The binder covers a surface of the YolD-like protein from Staphylococcus formed by one face of a helix, neighbouring strands and loops, and a short helical turn. All structures and changes in binding described here come from computation, not experiment.

Target: MKVINPDMPVFSEDQLSILNDKITYIMHKNIFCILSYWHNGYIQNIEGLIDRINTLENYIAITKGHDNNEIKIPLNHIVNIDF

Starting binder: LSLFKVYFMGLNVVDIARKSKSLKEFKKNLKKFIKENYKLIKEAPDKVFKIMLRTAKQIGPEYEKAVKEVVKEMKKYFKELEKENQ

Predicted complex (target, then binder):
């Protein structure tokens, strides 16, 4: 079943704090994660390693598993992260 | 200053820590980051610094101490900049 979400995610301060704690842990330990993000009305998943955060350009860069392709995801499109 | 940018400023602490080879280099790089982002940070400095300290505490006590020192120095730096602009 395809997941459809026509609206971009909206977070409270508490939800943002939880998300940032999870991303901090994942980045600090440099572990593989599953990043869920909104893209054109759909929730997409990507498995990879977080490379960097760029708050001026508003993205998180994640490198897919073994193919080394980098995807930049807008910070306000992040839905969730698991590991 | 958007809510997302304020919160994600803390993640720059862990990003810088990962890429620094020593606490000395970490402090230097964090000061550079704060100075480069002065215009954004000055809109809500207490919230941004609070989030940076939260992230540092999660990383480790040596990083928490280092960030406290940097924040103290950067608050002084921002205060001096305000004097020059009066």
């Amino acid at each position: 079943m395809k997941v459809i979400n026509p609206d971009m995610p909206v977070f409270s301060e508490d939800q943002l704090s939880i998300l940032n704690d999870k991303i901090t842990y994942i980045m600090h330990k440099n572990i593989f994660c599953i990043l869920s993000y909104w893209h054109n009305g759909y929730i997409q998943n990507i498995e990879g390693l977080i490379d960097r955060i760029n708050t001026l350009e508003n993205y998180i860069a994640i490198t897919k598993g073994h193919d080394n392709n980098e995807i930049k995801i807008p910070l306000n499109h992040i839905v969730n992260i698991d590991f | 200053l958007s809510l997302f940018k304020v919160y994600f400023m803390g993640l720059n602490v862990v990003d810088i820590a990962r890429k620094s080879k020593s606490l000395k280099e970490f402090k230097k790089n964090l000061k550079k980051f704060i100075k480069e982002n002065y215009k954004l940070i000055k809109e809500a400095p207490d919230k941004v610094f609070k989030i940076m300290l939260r992230t540092a505490k999660q990383i480790g006590p040596e990083y928490e101490k280092a960030v406290k020192e940097v924040v103290k120095e950067m608050k002084k730096y921002f205060k001096e900049l305000e004097k020059e602009n009066q």

Mutations are always in the binder. Each trial is compared with the reference, the best design so far.

Problem: Are Tyr7Phe and Gln58Leu likely to strengthen binding? Tyr7 lies against target Glu13, Leu16, Ser17 and Asn20; Gln58 touches target Thr24 and hydrogen-bonds to the target's Asp21 backbone.

Solution: Yes, likely, and the pair becomes the reference. Phe7 keeps the tyrosine's contacts, while Leu58 trades the hydrogen bond for packing against target Asp21. Nonpolar packing may help, but neither mutation is tested alone.

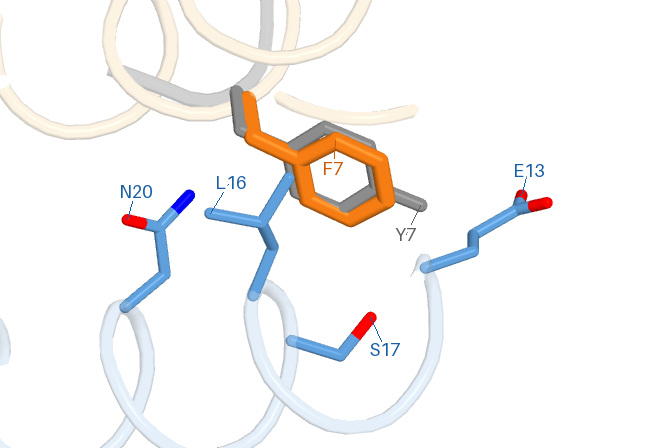
Tyr7Phe beside target Glu13, Leu16, Ser17 and Asn20, with the old side chain gray, the new orange and the target blue. In every panel, a dashed line is a polar contact in that particular model; some don't hold up in repeat predictions, and the text doesn't count them.

Problem: Do Leu3Tyr and Asp15Tyr favour binding or disfavour it? Both sit in the first helix, Leu3 touching target Glu13 and Leu16, and Asp15 target Met27 and Ile53.

Solution: They are predicted to disfavour it. Tyr3 keeps its neighbours, but Tyr15 meets only target Arg52, and binder Arg18 loses contact with target Asn30. The ring at 15 may be too bulky.

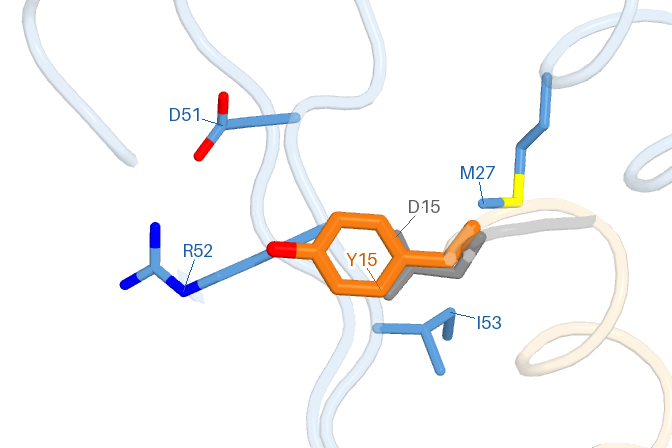
Asp15Tyr near target Met27, Arg52 and Ile53.

Problem: What affinity change is expected from Met9Leu with Arg18Gln? Met9 grazes target Thr55. Arg18 rests on target Met27 and hydrogen-bonds to target Asn30 and the backbone of Met27 and Ile50.

Solution: A predicted decrease. Leu9 settles against target Thr55, but Gln18 holds only target Met27, probably lacking arginine's reach.

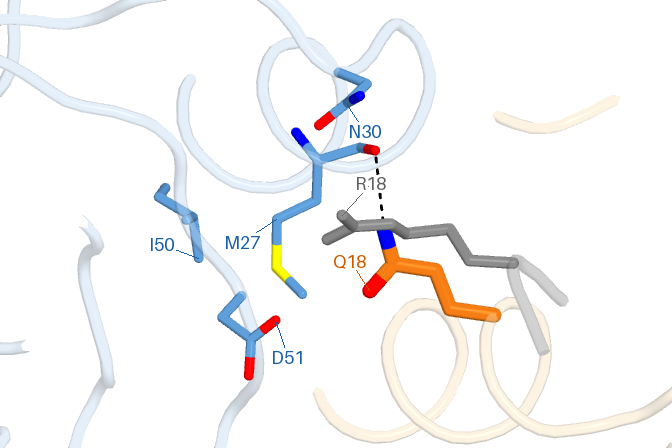
Arg18Gln near target Met27, Asn30 and Ile50.

Problem: How does Phe4Leu affect binding strength? Phe4, early in the first helix, contacts target Asn58, Leu75 and Asn76.

Solution: Predicted strength is about the same, and the reference stands. Leu4 retains target Leu75 and Asn76, suggesting the ring is dispensable.

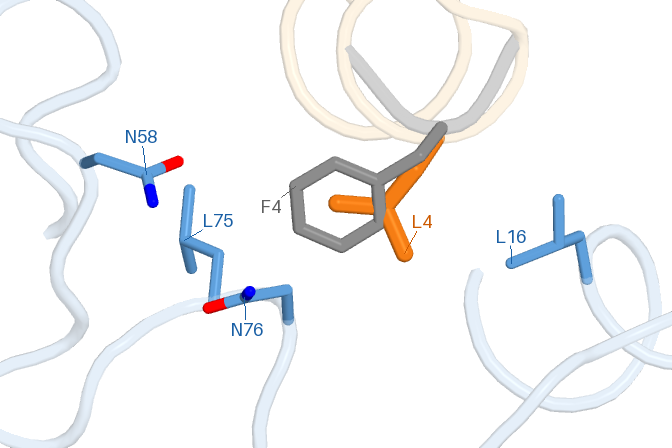
Phe4Leu near target Asn58, Leu75 and Asn76.

Problem: Before ordering Met9Tyr with Asp15Phe, should we expect binding to suffer? Met9 brushes target Thr55; Asp15 touches target Met27 and Ile53.

Solution: Yes, it is predicted to suffer badly. Tyr9 makes little contact, Phe15 turns to target Arg52, and binder Phe7 loses its backbone hydrogen bond to target Asn20. A ring at 15 is again suspect, though Tyr9 may contribute.

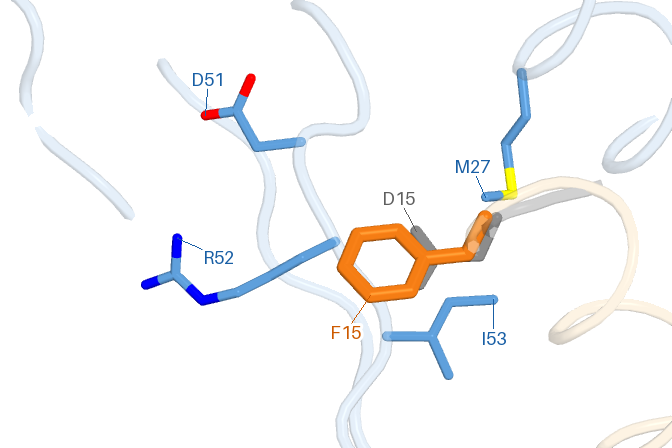
Asp15Phe near target Met27, Arg52 and Ile53.

Problem: Are Phe7Ser, Arg18Met and Ile59Gln likely to strengthen binding? Phe7 covers the target helix from Glu13 to Asn20, Arg18 bonds to target Met27, Asn30 and Ile50, and Ile59 touches target His28.

Solution: No, they probably weaken it. Ser7 packs only against target Leu16, and Met18 makes no hydrogen bonds. These losses seemingly outweigh Gln59's new backbone bond to target His28.

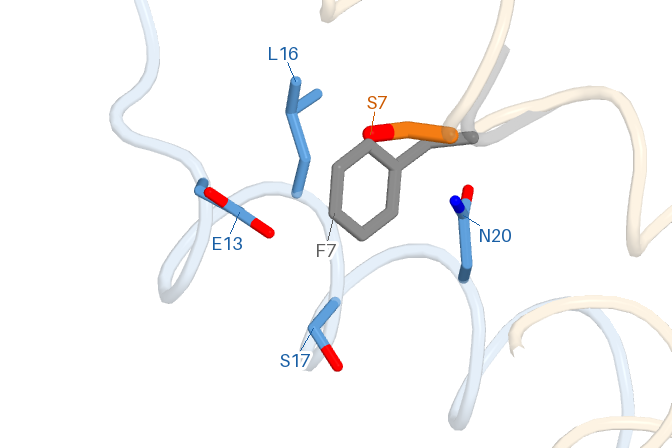
Phe7Ser near target Glu13, Leu16, Ser17 and Asn20.

Problem: Does Leu11Ala favour binding or disfavour it? Leu11, midway along the first helix, nestles against target Ile23, Thr24 and Ile53.

Solution: It strongly disfavours predicted binding. Of those neighbours, Ala11 reaches only Ile53, probably leaving a greasy hollow underfilled.

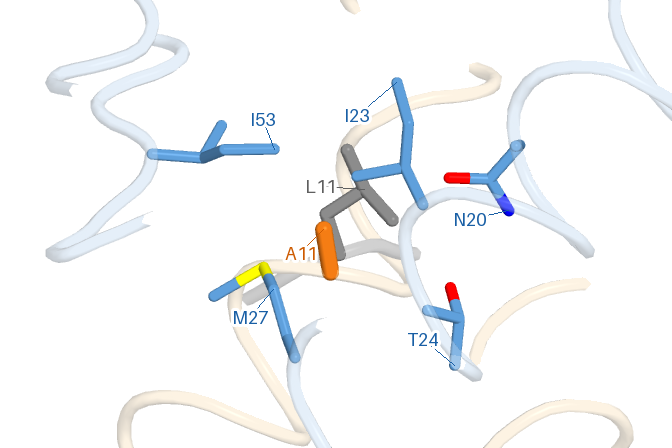
Leu11Ala near target Ile23, Thr24 and Ile53.

Problem: What affinity change is expected from Phe4Glu, Leu11Phe and Phe33Leu? Phe4 touches target Asn58, Leu75 and Asn76, Leu11 sits by target Ile23 and Ile53, and Phe33 skims target Thr55.

Solution: A large predicted decrease. Glu4 meets only target Leu16, and Leu33 has no lasting contact. Phe11 additionally reaches target Asn20 and Leu75 but may crowd the hollow; the cause is not isolated.

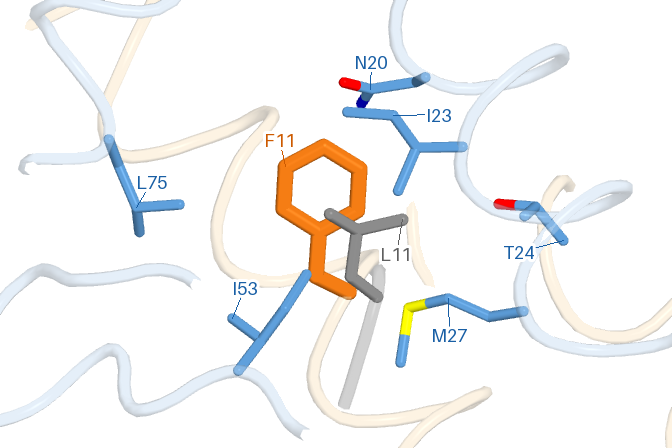
Leu11Phe near target Asn20, Ile23, Ile53 and Leu75.

Problem: How does Phe4Val affect binding strength? The ring being replaced touches target Asn58, Leu75 and Asn76.

Solution: Predicted strength barely moves, and the reference stays. Val4 still reaches target Leu75 and Asn76, so a smaller side chain apparently suffices.

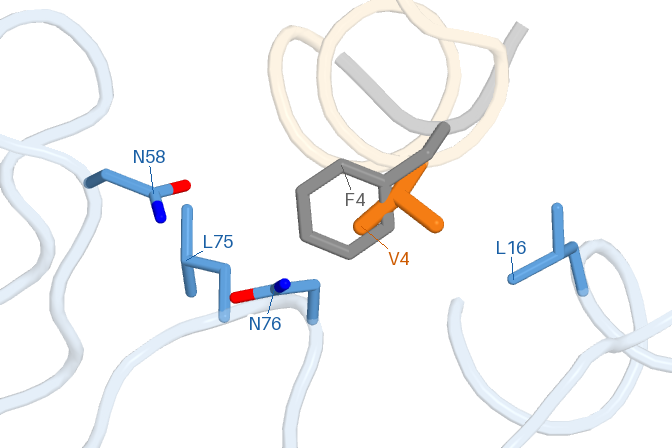
Phe4Val near target Asn58, Leu75 and Asn76.

Problem: Would Phe4Arg hurt binding if we ordered it? It puts a charge where the ring meets target Asn58, Leu75 and Asn76.

Solution: No, it is predicted to help, and becomes the reference. Arg4 lies against target Leu16 and Asn76 and hydrogen-bonds to the target backbone at Leu75 and Ile78. Those bonds, unavailable to nonpolar side chains, may explain the gain.

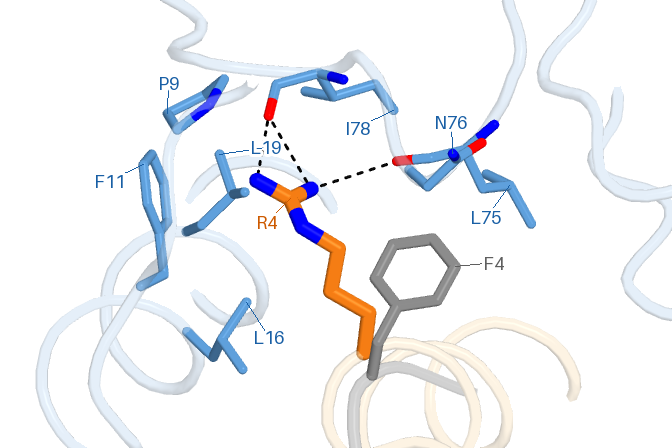
Phe4Arg near target Leu16, Leu75, Asn76 and Ile78.

Problem: Are Asp15Asn and Arg18Ala likely to strengthen binding? Asp15 touches target Met27 and Ile53; one turn along, Arg18 bonds to target Met27, Asn30 and Ile50.

Solution: No, they probably weaken it greatly. Asn15 keeps only target Ile53, and Ala18 loses touch altogether. The missing arginine bonds are a plausible cause, though Asn15 may share responsibility.

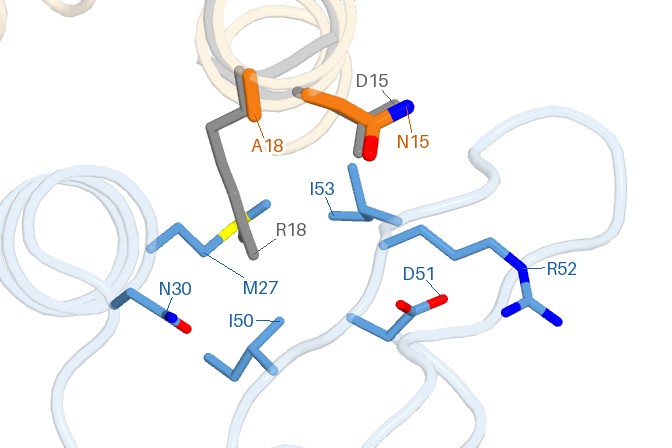
Asp15Asn and Arg18Ala near target Met27, Asn30, Ile50 and Ile53.

Problem: Does Leu11Glu favour binding or disfavour it? In this reference, Leu11 contacts target Asn20, Ile23 and Ile53.

Solution: It is predicted to disfavour it sharply. Glu11 hydrogen-bonds to target Asn20 and Thr24, but this probably cannot repay the cost of burying a charge beside isoleucines.

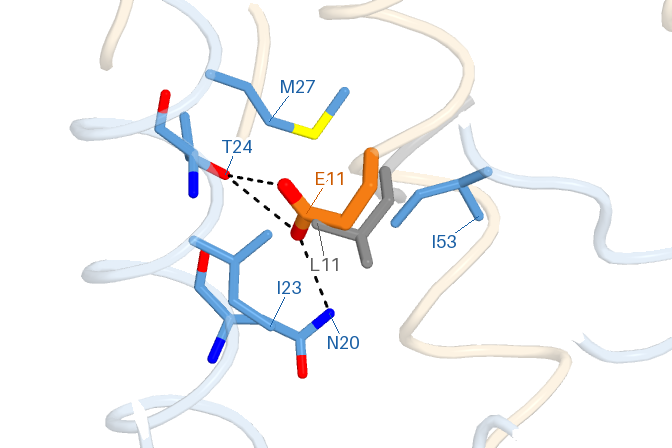
Leu11Glu near target Asn20, Ile23, Thr24 and Ile53.

Problem: What affinity change is expected from Met9Ile, Leu11Phe and Arg18Met? Met9 grazes target Thr55, Leu11 occupies the hollow, and Arg18 bonds around target Met27.

Solution: A large predicted decrease. The binder cannot be placed reliably on the target, so contacts offer no explanation.

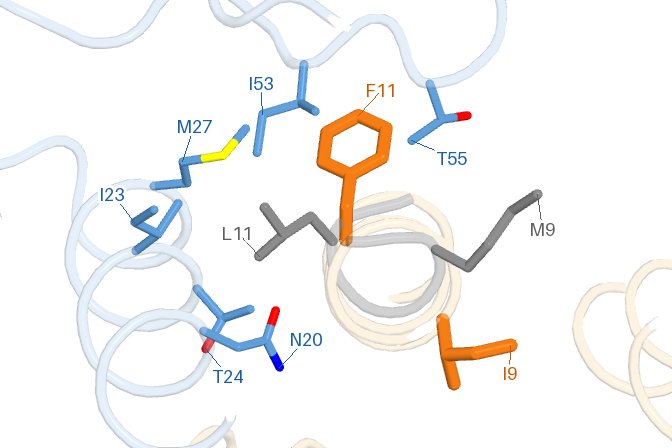
Leu11Phe and Met9Ile near target Ile23, Ile53 and Thr55.

Problem: How do Leu1Met, Phe7Tyr and Thr55Val affect binding strength? Leu1 has no stable target contact, Phe7 spans target Glu13 to Asn20, and binder Thr55 touches target Thr24.

Solution: Predicted strength increases, and all three enter the reference. Met1 stays free and Val55 keeps target Thr24. The restored Tyr7 hydrogen-bonds to target Glu13, while binder Lys5 gains bonds to target Asn58 and the target's Thr55 backbone. These may help, but no mutation can be credited individually.

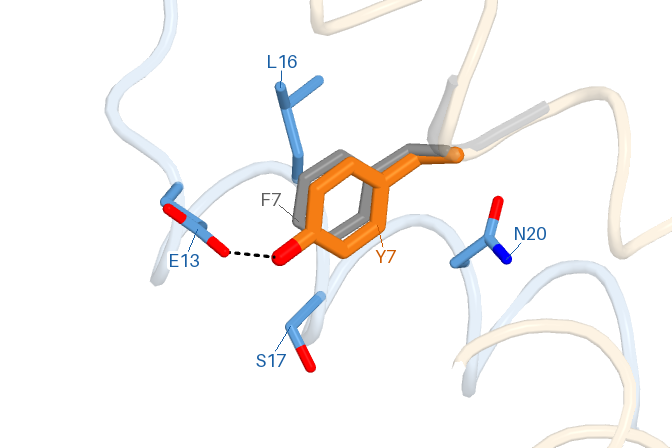
Phe7Tyr near target Glu13, Leu16, Ser17 and Asn20.

Problem: Should we expect an order for Arg4Tyr with Val14Phe to cost us binding? Arg4 bonds to the target backbone at Leu75 and Ile78; Val14 sits against target Thr24, Met27 and His28.

Solution: Yes, a heavy loss is predicted. No trustworthy bound arrangement emerges to explain it. Since position 4 has accommodated a ring before, crowding at 14 is a reasonable guess.

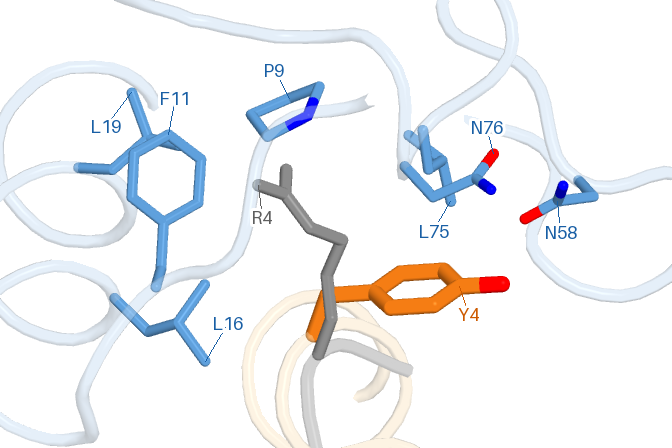
Arg4Tyr near target Leu16, Leu75 and Asn76.

Problem: Are Gly10Ala and Asn12Asp likely to strengthen binding? Gly10 makes no regular target contact, and Asn12 hydrogen-bonds to target Thr55.

Solution: No, they probably weaken it severely. Asp12 keeps that bond and Ala10 stays off the target. Binder Lys5 loses target Asn58 and Asp15 loses target Met27, but these changes hardly explain so large a drop.

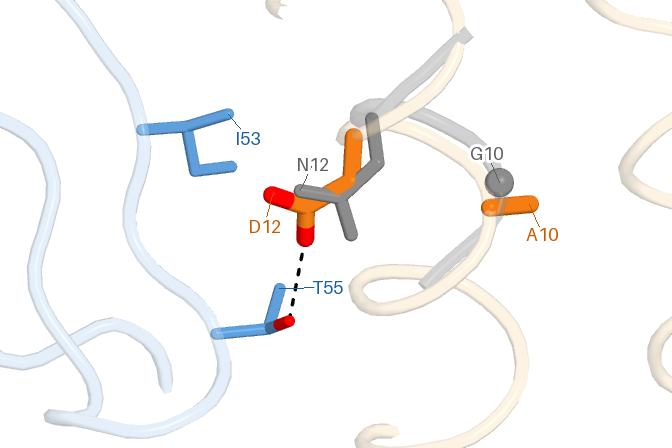
Asn12Asp and Gly10Ala with target Ile53 and Thr55.

Problem: Do Arg4Glu and Arg54Asn favour binding or disfavour it? Arg4 bonds to target Leu75 and Ile78, and Arg54 forms a salt bridge with target Asp21.

Solution: Neither, the prediction suggests, and the reference stands. Glu4 touches only target Leu16 and Asn54 lets go. The contacts do not explain this tolerance, but neither arginine appears essential here.

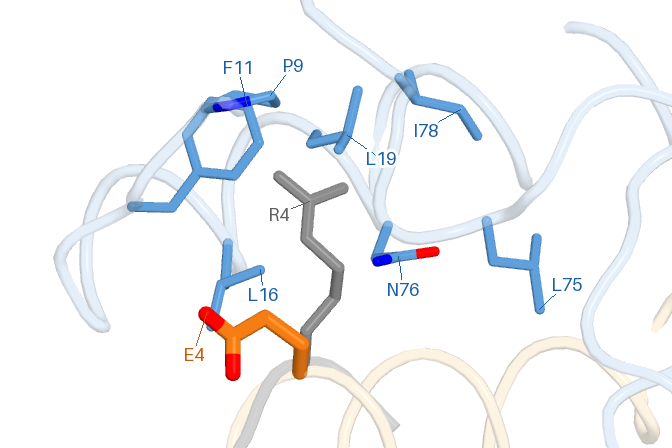
Arg4Glu near target Leu16, Leu75, Asn76 and Ile78.

The best design carries Leu1Met, Phe4Arg, Thr55Val and Gln58Leu, with Tyr7 restored. Its predicted binding is far better than at the start, and its interface is modelled with confidence.

Final binder: MSLRKVYFMGLNVVDIARKSKSLKEFKKNLKKFIKENYKLIKEAPDKVFKIMLRVAKLIGPEYEKAVKEVVKEMKKYFKELEKENQ

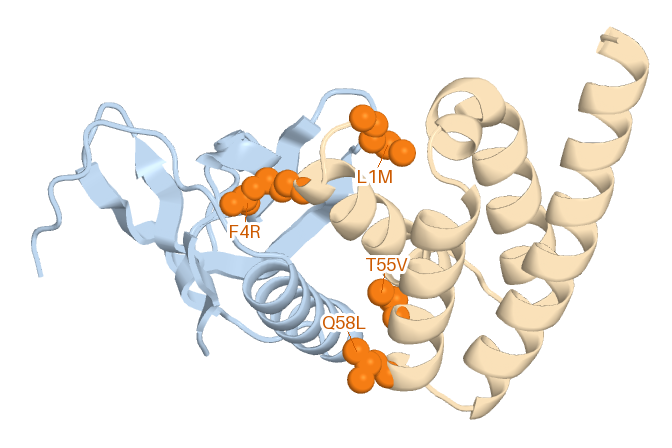
The final complex, with the target pale blue, the binder pale orange and side chains differing from the start as orange spheres.

The predictions favour a binder whose first helix carries the interface. The clearest preference is for leucine at 11, against target Ile23 and Ile53, where shrinking or charging the side chain is very costly and both designs with phenylalanine fare badly. Combined mutations also point to an aromatic ring at 7, a compact Val14, Asp15, and Arg18 reaching target Asn30 and the nearby backbone. Position 4 is tolerant, although arginine improves on phenylalanine. On the third helix, nonpolar Val55 and Leu58 appear compatible with target Thr24.

The predictions argue against rings at 14 or 15, shortening Arg18, and combining Gly10Ala with Asn12Asp, though these warnings all rest on mutations made together.